Scientist: The target is the Single Cache domain-containing protein from Legionella israelensis: MITNPLNKILFLILAVSFCLNAYGFDEETIKNSQLAVKMADNAISYYNQHGFKKTVAKINNNEPPFKVNEYTYTTLMNDHGIMLAHPAKPYLRNINLLKFYHTDPQGKKFIEKILYVAKKGGKWVHYHYRKPESKNHRKTHPKYIHPRILYIKPIPGTHLFFTVGFLTTAIH

The starting minibinder is: SSGLKKAVDLLEQGMKEIPLKEGAIVAELFKTVILHAEVMSADDDEEQEEIDKLKERAEKLLAELEAAIAAEEEDDQ

The two are predicted to dock like this:
């Protein structure tokens, strides 16, 4: 009967899922990463359909498809390091971030890594970011000085790329 | 990272035991494990190197599986 292959497949799915979950993988980070990939694909589609000007306006206004929940956001940059659209930091719009972070070596390194990854065709940029101390926040673990992940998606045929990021905690 | 290693080991064994007609499901599991490896972050350089090696191994196995699936589809034509 055909049930033997299905039983093996089901067992494999469950066993792999168990291995990934049993060792404390950050399920929220994985879920958000999958969402970031979908958001980037939708961003490409929007850009191809509506063009640069409308895309910048939508990102700056923090509107779908460039934001799908309170923890995700999208920016647009070019390959020279200019922030072309940013939903939350208007002071960075149309600013060369390499020059902006000239006196901040960690910030400059982060921008250089983004540009390098974008030049290579994407995908992920990993970095360590100490999130701002929230009210009543307690430091308990060195590894929870939150690694940050950005998804980089170049727009084909252009010098532009989207960055899709997510916040692991609400900021108040 | 030992959970990630076990997952890759299971998938390597599974791709050998599961018929190629069902190979697309195994390939999707490889892609899921690769995503986990891509989004994991380790402060320890040795742990990060281990994660990177597991990702590379899974990517190689996925490429082999996808090639075998494609060859199977040609033979069915």
């Amino acid at each position: 009967m055909i049930t033997n292959p299905l039983n093996k497949i089901l067992f494999l799915i469950l066993a792999v899922s168990f291995c990934l979950n049993a060792y404390g993988f950050d399920e929220e980070t994985i879920k958000n990463s999958q969402l970031a990939v979908k958001m980037a694909d939708n961003a490409i589609s929007y850009y191809n359909q509506h063009g640069f000007k409308k895309t910048v306006a939508k990102i700056n206004n923090n509107e779908p498809p460039f934001k799908v929940n309170e923890y995700t956001y999208t920016t647009l940059m070019n390959d020279h390091g200019i922030m072309l659209a940013h939903p939350a930091k208007p002071y960075l719009r149309n600013i060369n971030l390499l020059k902006f972070y000239h006196t901040d070596p960690q910030g400059k390194k982060f921008i250089e890594k983004i540009l390098y990854v974008a030049k290579k065709g994407g995908k992920w940029v990993h970095y360590h970011y100490r999130k701002p101390e929230s009210k009543n926040h307690r430091k308990t673990h060195p590894k929870y000085i939150h690694p940050r992940i950005l998804y980089i998606k170049p727009i084909p045929g252009t010098h532009l790329f989207f960055t899709v990021g997510f916040l692991t905690t609400a900021i108040h | 990272s030992s959970g990630l290693k076990k997952a890759v080991d299971l998938l390597e064994q599974g791709m050998k035991e599961i018929p190629l007609k069902e190979g697309a499901i195994v390939a999707e599991l490889f892609k899921t494990v690769i995503l986990h490896a891509e989004v994991m972050s380790a402060d320890d350089d040795e742990e990060q190197e281990e994660i990177d090696k597991l990702k590379e191994r899974a990517e190689k196995l996925l490429a082999e599986l996808e090639a075998a699936i494609a060859a199977e589809e040609e033979d069915d034509q």

Colleague: All the structures and effects here come from a prediction model, not from measurement, and may not reflect real binding.

Scientist: If you tried alanine 24 to serine with glutamate 72 to aspartate in the binder, what would you anticipate?

Colleague: Essentially no change in predicted binding. Position 24, in the second helix, and position 72, in the third, have no lasting contact with the target before or after.

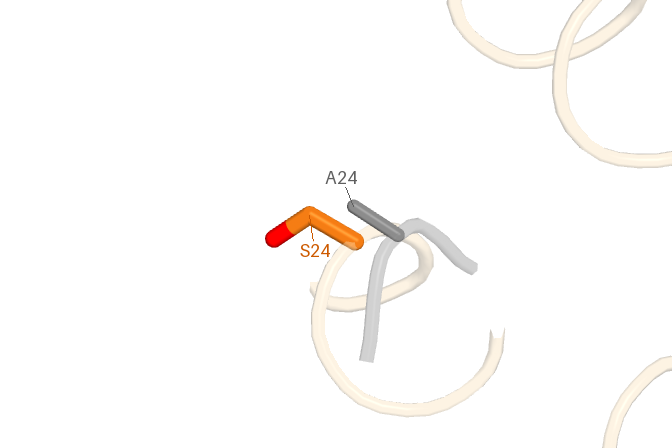
Alanine 24 to serine, with no target residue close enough to draw; close-ups show old side chains in gray, new ones in orange and target residues in blue. Only one of the repeated predictions is pictured each time, with dashes for its possible hydrogen bonds; a bond that most other predictions lack is treated as absent in the text.

Scientist: Is complex formation favoured or disfavoured by alanine 24 to serine alone?

Colleague: Neither, in the model. The added hydroxyl finds no steady partner on the target.

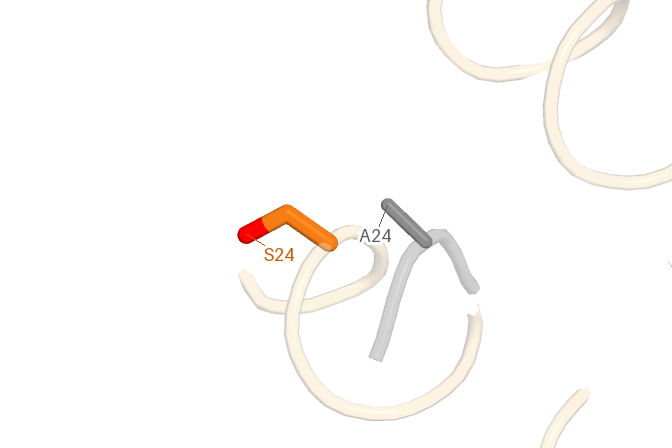
Alanine 24 to serine, with no target residue near enough to show.

Scientist: Can I order leucine 29 to isoleucine without losing binding?

Colleague: Binding is predicted to hold steady. In the second helix, either side chain lies against the target's Leu12 and Ile13. Isoleucine also reaches Val16, but the binder's Leu11 loses that contact, so the trade may simply be even.

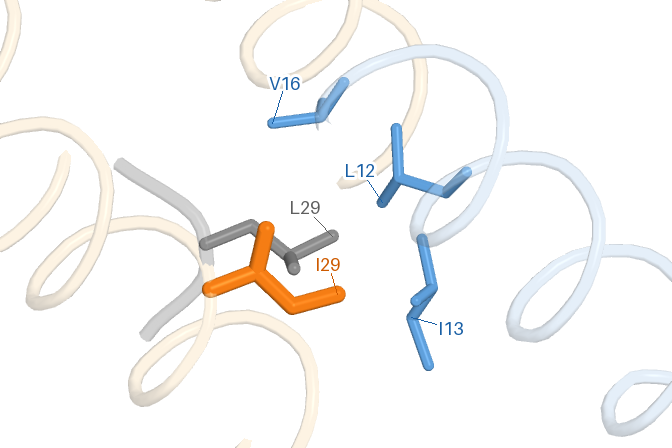
Leucine 29 to isoleucine beside the target's Leu12, Ile13 and Val16.

Scientist: Does glutamate 22 to glycine with glutamate 38 to valine weaken or strengthen binding?

Colleague: It is predicted to weaken it, and the mutant cannot be placed reliably on the target. In the parent sequence, Glu22 in a loop touches the target's Ile9, while Glu38 in the second helix rests against Trp124 and hydrogen-bonds to it. Glycine has no side chain to pack, and valine's cannot hydrogen-bond, but either substitution could be responsible.

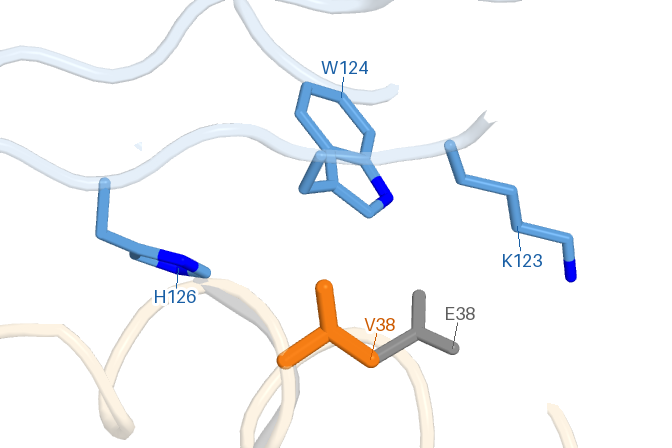
Glutamate 38 to valine, overlaid on the earlier pose, near the target's Lys123, Trp124 and His126.

Scientist: What would you expect from glutamate 28 to lysine?

Colleague: About the same computed binding. Neither residue at this second-helix position engages the target, which probably explains why reversing the charge matters so little.

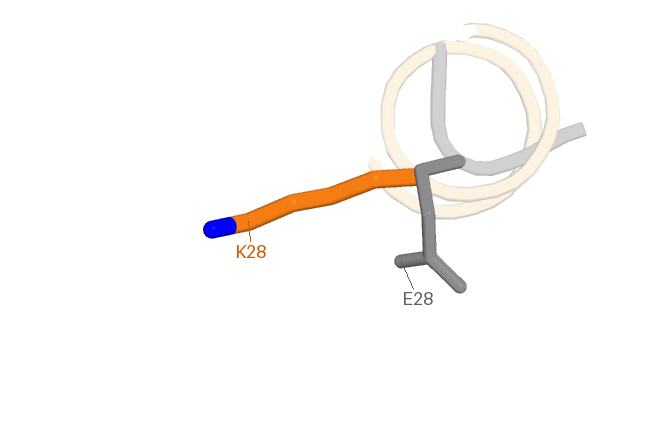
Glutamate 28 to lysine, with no target residue within drawing range.

Scientist: Does alanine 7 to glycine favour or disfavour the complex?

Colleague: Neither, by prediction. Ala7 in the first helix sits against the target's Leu20, whereas glycine only grazes Val16 and Cys19. That methyl contact seems dispensable.

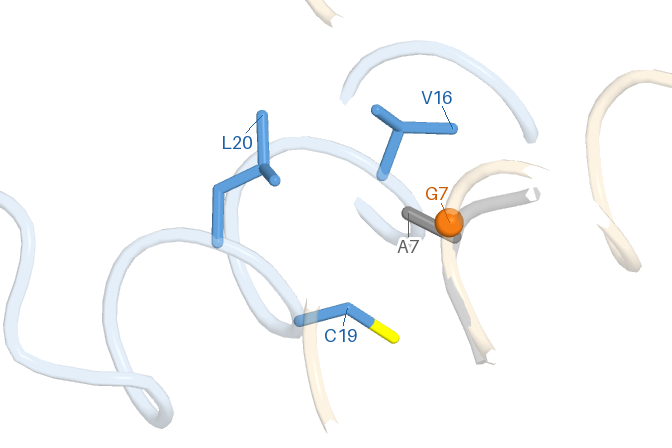
Alanine 7 to glycine near the target's Val16, Cys19 and Leu20.

Scientist: Could I safely order leucine 10 to isoleucine with valine 39 to isoleucine?

Colleague: Binding is expected to stay level. Position 10, in the first helix, keeps touching the target's Ala15. Position 39, in the second, keeps Trp124, trades Ile149 for Phe25 and adds a backbone hydrogen bond to His126. The binder's Ala42 and Asp43 also gain contacts, but its Lys55 approaches the target's Lys123, and those like charges may offset any benefit.

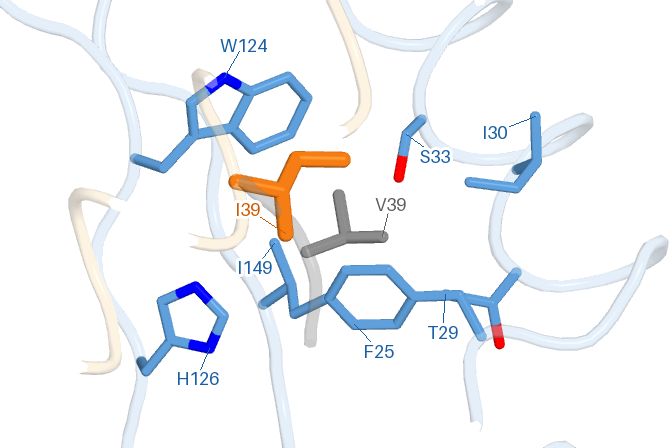
Valine 39 to isoleucine among target residues including Phe25, Trp124, His126 and Ile149.

Scientist: Does histidine 36 to alanine strengthen or weaken binding?

Colleague: It strengthens predicted binding greatly, and this mutant becomes the parent sequence. His36 in the second helix lies against the target's Leu20, Phe25 and Ile30; alanine lies against Tyr23 and Phe25. The binder's Thr32 now meets Ile30 and its Leu35 meets Phe25, although its Glu38 loses the hydrogen bond to Trp124. I infer that removing a bulky, polar ring lets the helix settle better into this hydrophobic patch.

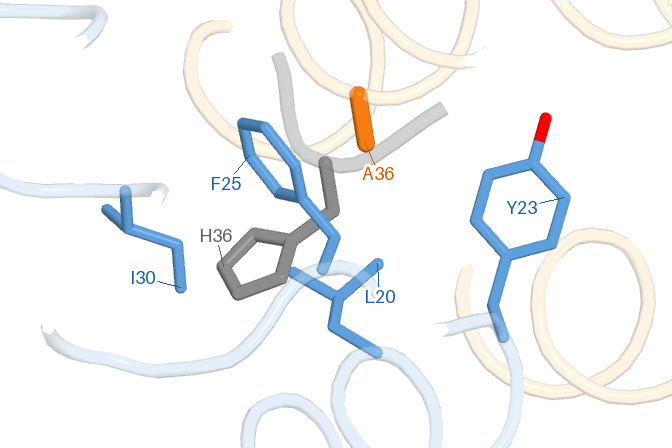
Histidine 36 to alanine with the target's Leu20, Tyr23, Phe25 and Ile30.

Scientist: What do you anticipate for isoleucine 18 to leucine with isoleucine 51 to phenylalanine?

Colleague: No real change in modelled binding. Loop position 18 keeps the target's Lys8 and Ile9, and Phe51 in the third helix leans on Tyr23, which isoleucine only brushed. The binder gains other contacts, including Glu38's hydrogen bond to the target's Trp124, but its Ala36 loses Tyr23 and its Met40 loses Gly24. Gains and losses appear to cancel.

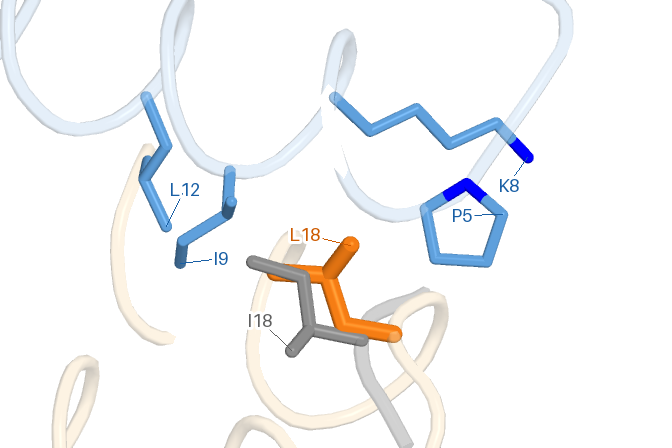
Isoleucine 18 to leucine beside the target's Pro5, Lys8, Ile9 and Leu12.

Scientist: Is complex formation helped or hindered by leucine 11 to arginine?

Colleague: It is predicted to be severely hindered, with no trustworthy bound arrangement. Leu11 in the first helix nestles against the target's Leu12 and Val16. A long, charged side chain probably suits that greasy surface poorly.

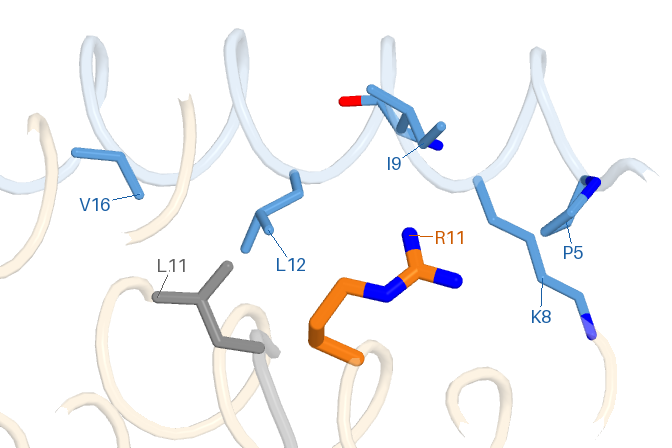
Leucine 11 to arginine near the target's Pro5, Lys8, Ile9, Leu12 and Val16.

Scientist: Can I order lysine 6 to methionine without worrying about binding?

Colleague: The prediction is that binding holds. Lys6 in the first helix only skims the target's Cys19. Methionine makes fuller, nonpolar contact there, apparently too little to matter.

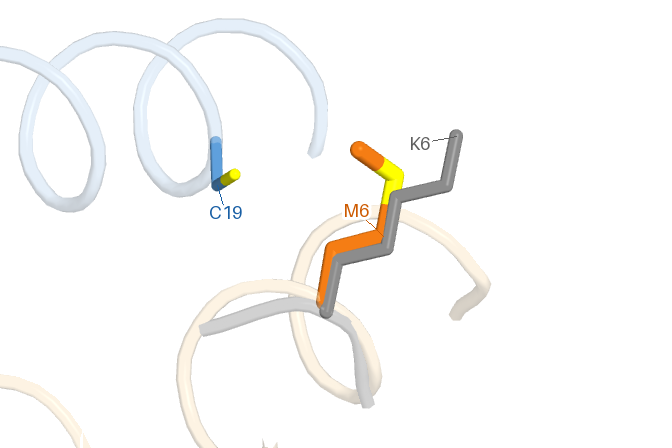
Lysine 6 to methionine next to the target's Cys19.

Scientist: Does leucine 35 to phenylalanine weaken or strengthen binding?

Colleague: It weakens predicted binding sharply. Leu35 in the second helix fits against the target's Phe25, Ser33, Gln34 and Trp124. Phenylalanine gives up Gln34 and reaches Thr29, Ile149 and Phe166, while the backbone at the binder's N-terminus gains hydrogen bonds to Tyr23. But the binder's Thr32, Val33 and Ala36 lose the target's Ile30, Leu20 and Tyr23, respectively. The larger ring seems to win its contacts by unseating its neighbours.

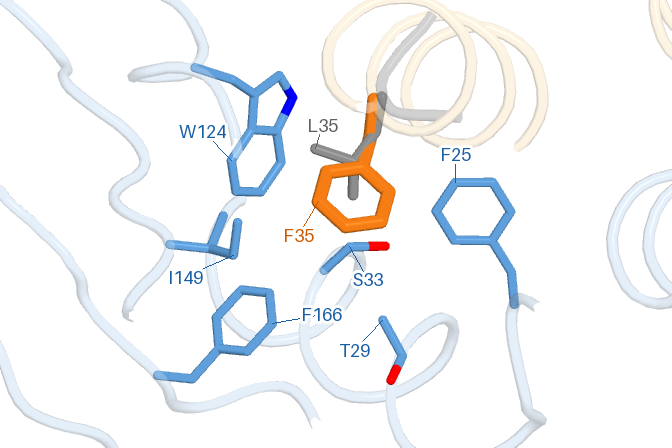
Leucine 35 to phenylalanine, with the old binder overlaid on the new pose, among the target's Phe25, Thr29, Ser33, Trp124, Ile149 and Phe166.

Scientist: If you tried leucine 10 to glutamate with glutamate 66 to lysine, what would you expect?

Colleague: An improvement in computed binding, so both substitutions pass into the parent sequence. Glu10 touches the target's Ala15 just as leucine did, and position 66 in the third helix has no steady target contact either way. The contacts don't explain the gain, and neither substitution can be credited alone.

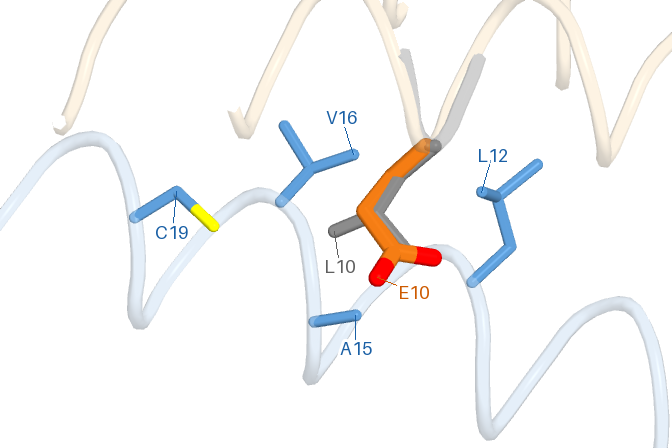
Leucine 10 to glutamate near the target's Leu12, Ala15, Val16 and Cys19.

Scientist: Is the complex favoured or disfavoured by glutamate 10 to phenylalanine with leucine 11 to glutamate?

Colleague: Strongly disfavoured, in the model. Phe10 keeps the target's Ala15 and adds Phe11 and Cys19, while Glu11 keeps Val16 but loses Leu12. Since arginine also fares badly at binder position 11, I suspect charge on that hydrophobic surface, though Phe10 may contribute.

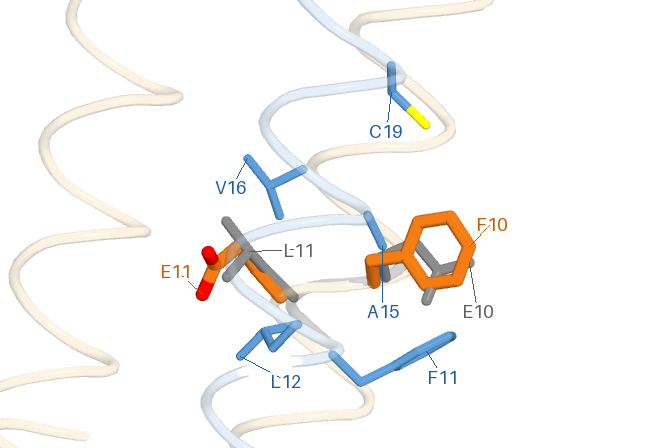
Glutamate 10 to phenylalanine and leucine 11 to glutamate against the target's Phe11, Leu12, Ala15, Val16 and Cys19.

Scientist: Could I order glutamate 28 to lysine with glutamate 46 to aspartate and keep binding?

Colleague: It is expected to stay much the same. Neither position 28 nor position 46, in the third helix, holds on to the target before or after.

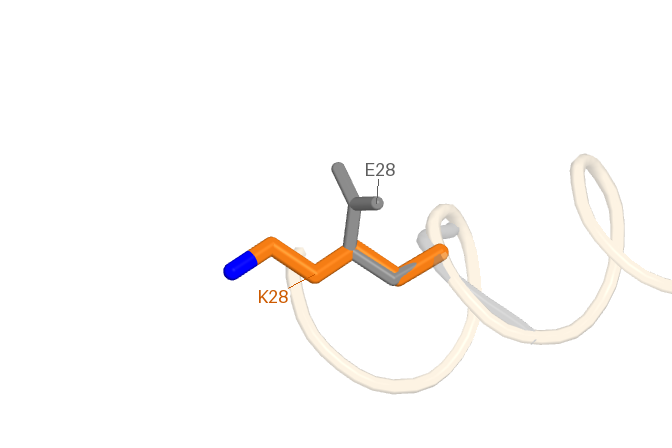
Glutamate 28 to lysine, with no target residue close enough to appear.

Scientist: Does alanine 36 to histidine with serine 41 to glutamine strengthen or weaken binding?

Colleague: Predicted binding weakens greatly. Gln41, in a loop, rests on the target's His126, which serine hardly reached. His36 returns to the target's Leu20, Phe25 and Ile30, and the binder's Thr32, Val33 and Leu35 lose Ile30, Leu20 and Phe25, respectively. This mirrors the earlier gain with alanine, so histidine is the likely cause, although Gln41 isn't examined alone.

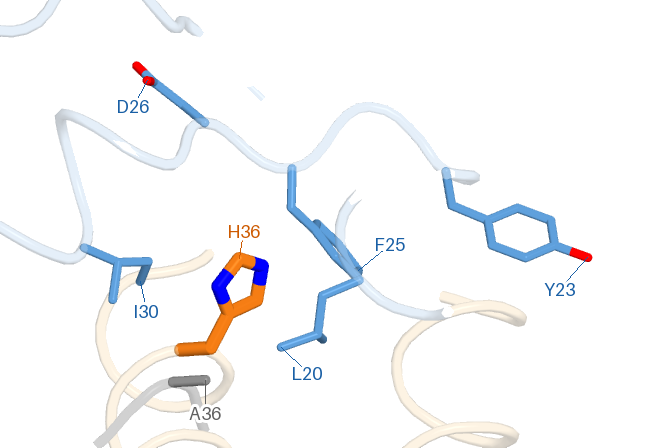
Alanine 36 to histidine among the target's Leu20, Tyr23, Phe25, Asp26 and Ile30.

Scientist: Which design comes out best overall?

Colleague: The one carrying histidine 36 to alanine, leucine 10 to glutamate and glutamate 66 to lysine. It is predicted to bind far better than the starting design, with a confidently modelled interface.

Its sequence is: SSGLKKAVDELEQGMKEIPLKEGAIVAELFKTVILAAEVMSADDDEEQEEIDKLKERAEKLLAELKAAIAAEEEDDQ

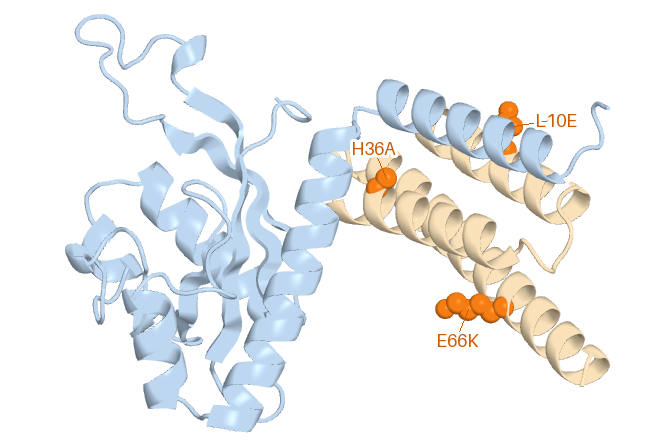
The final complex, with the target in pale blue, the binder in pale orange and side chains that differ from the start as orange spheres.

Scientist: So what does this target want from a binder?

Colleague: The predictions favour mainly nonpolar side chains, sized to fit. The binder's Leu11, Ile18, Ile25 and Leu29 cover the target's helix from Lys8 to Val16, with leucine or isoleucine serving at 18 and 29. Further along, they favour small alanine at 36, against the target's Tyr23 and Phe25, and leucine at 35, against Phe25 and Trp124, with the binder's Thr32 and Val33 seated on the target's Ile30 and Leu20.

The binder's Val39 and Met40 extend that packing and make backbone hydrogen bonds to the target's His126 and Tyr23, respectively, while its Glu38 forms a salt bridge with Lys123. The predictions also favour keeping the binder's Glu10 and Lys66 together. They argue against charge at binder position 11, phenylalanine at 35, histidine at 36, and replacing Glu22 and Glu38 together with glycine and valine. Extra contacts alone are a poor guide, especially when they cost neighbouring residues their packing.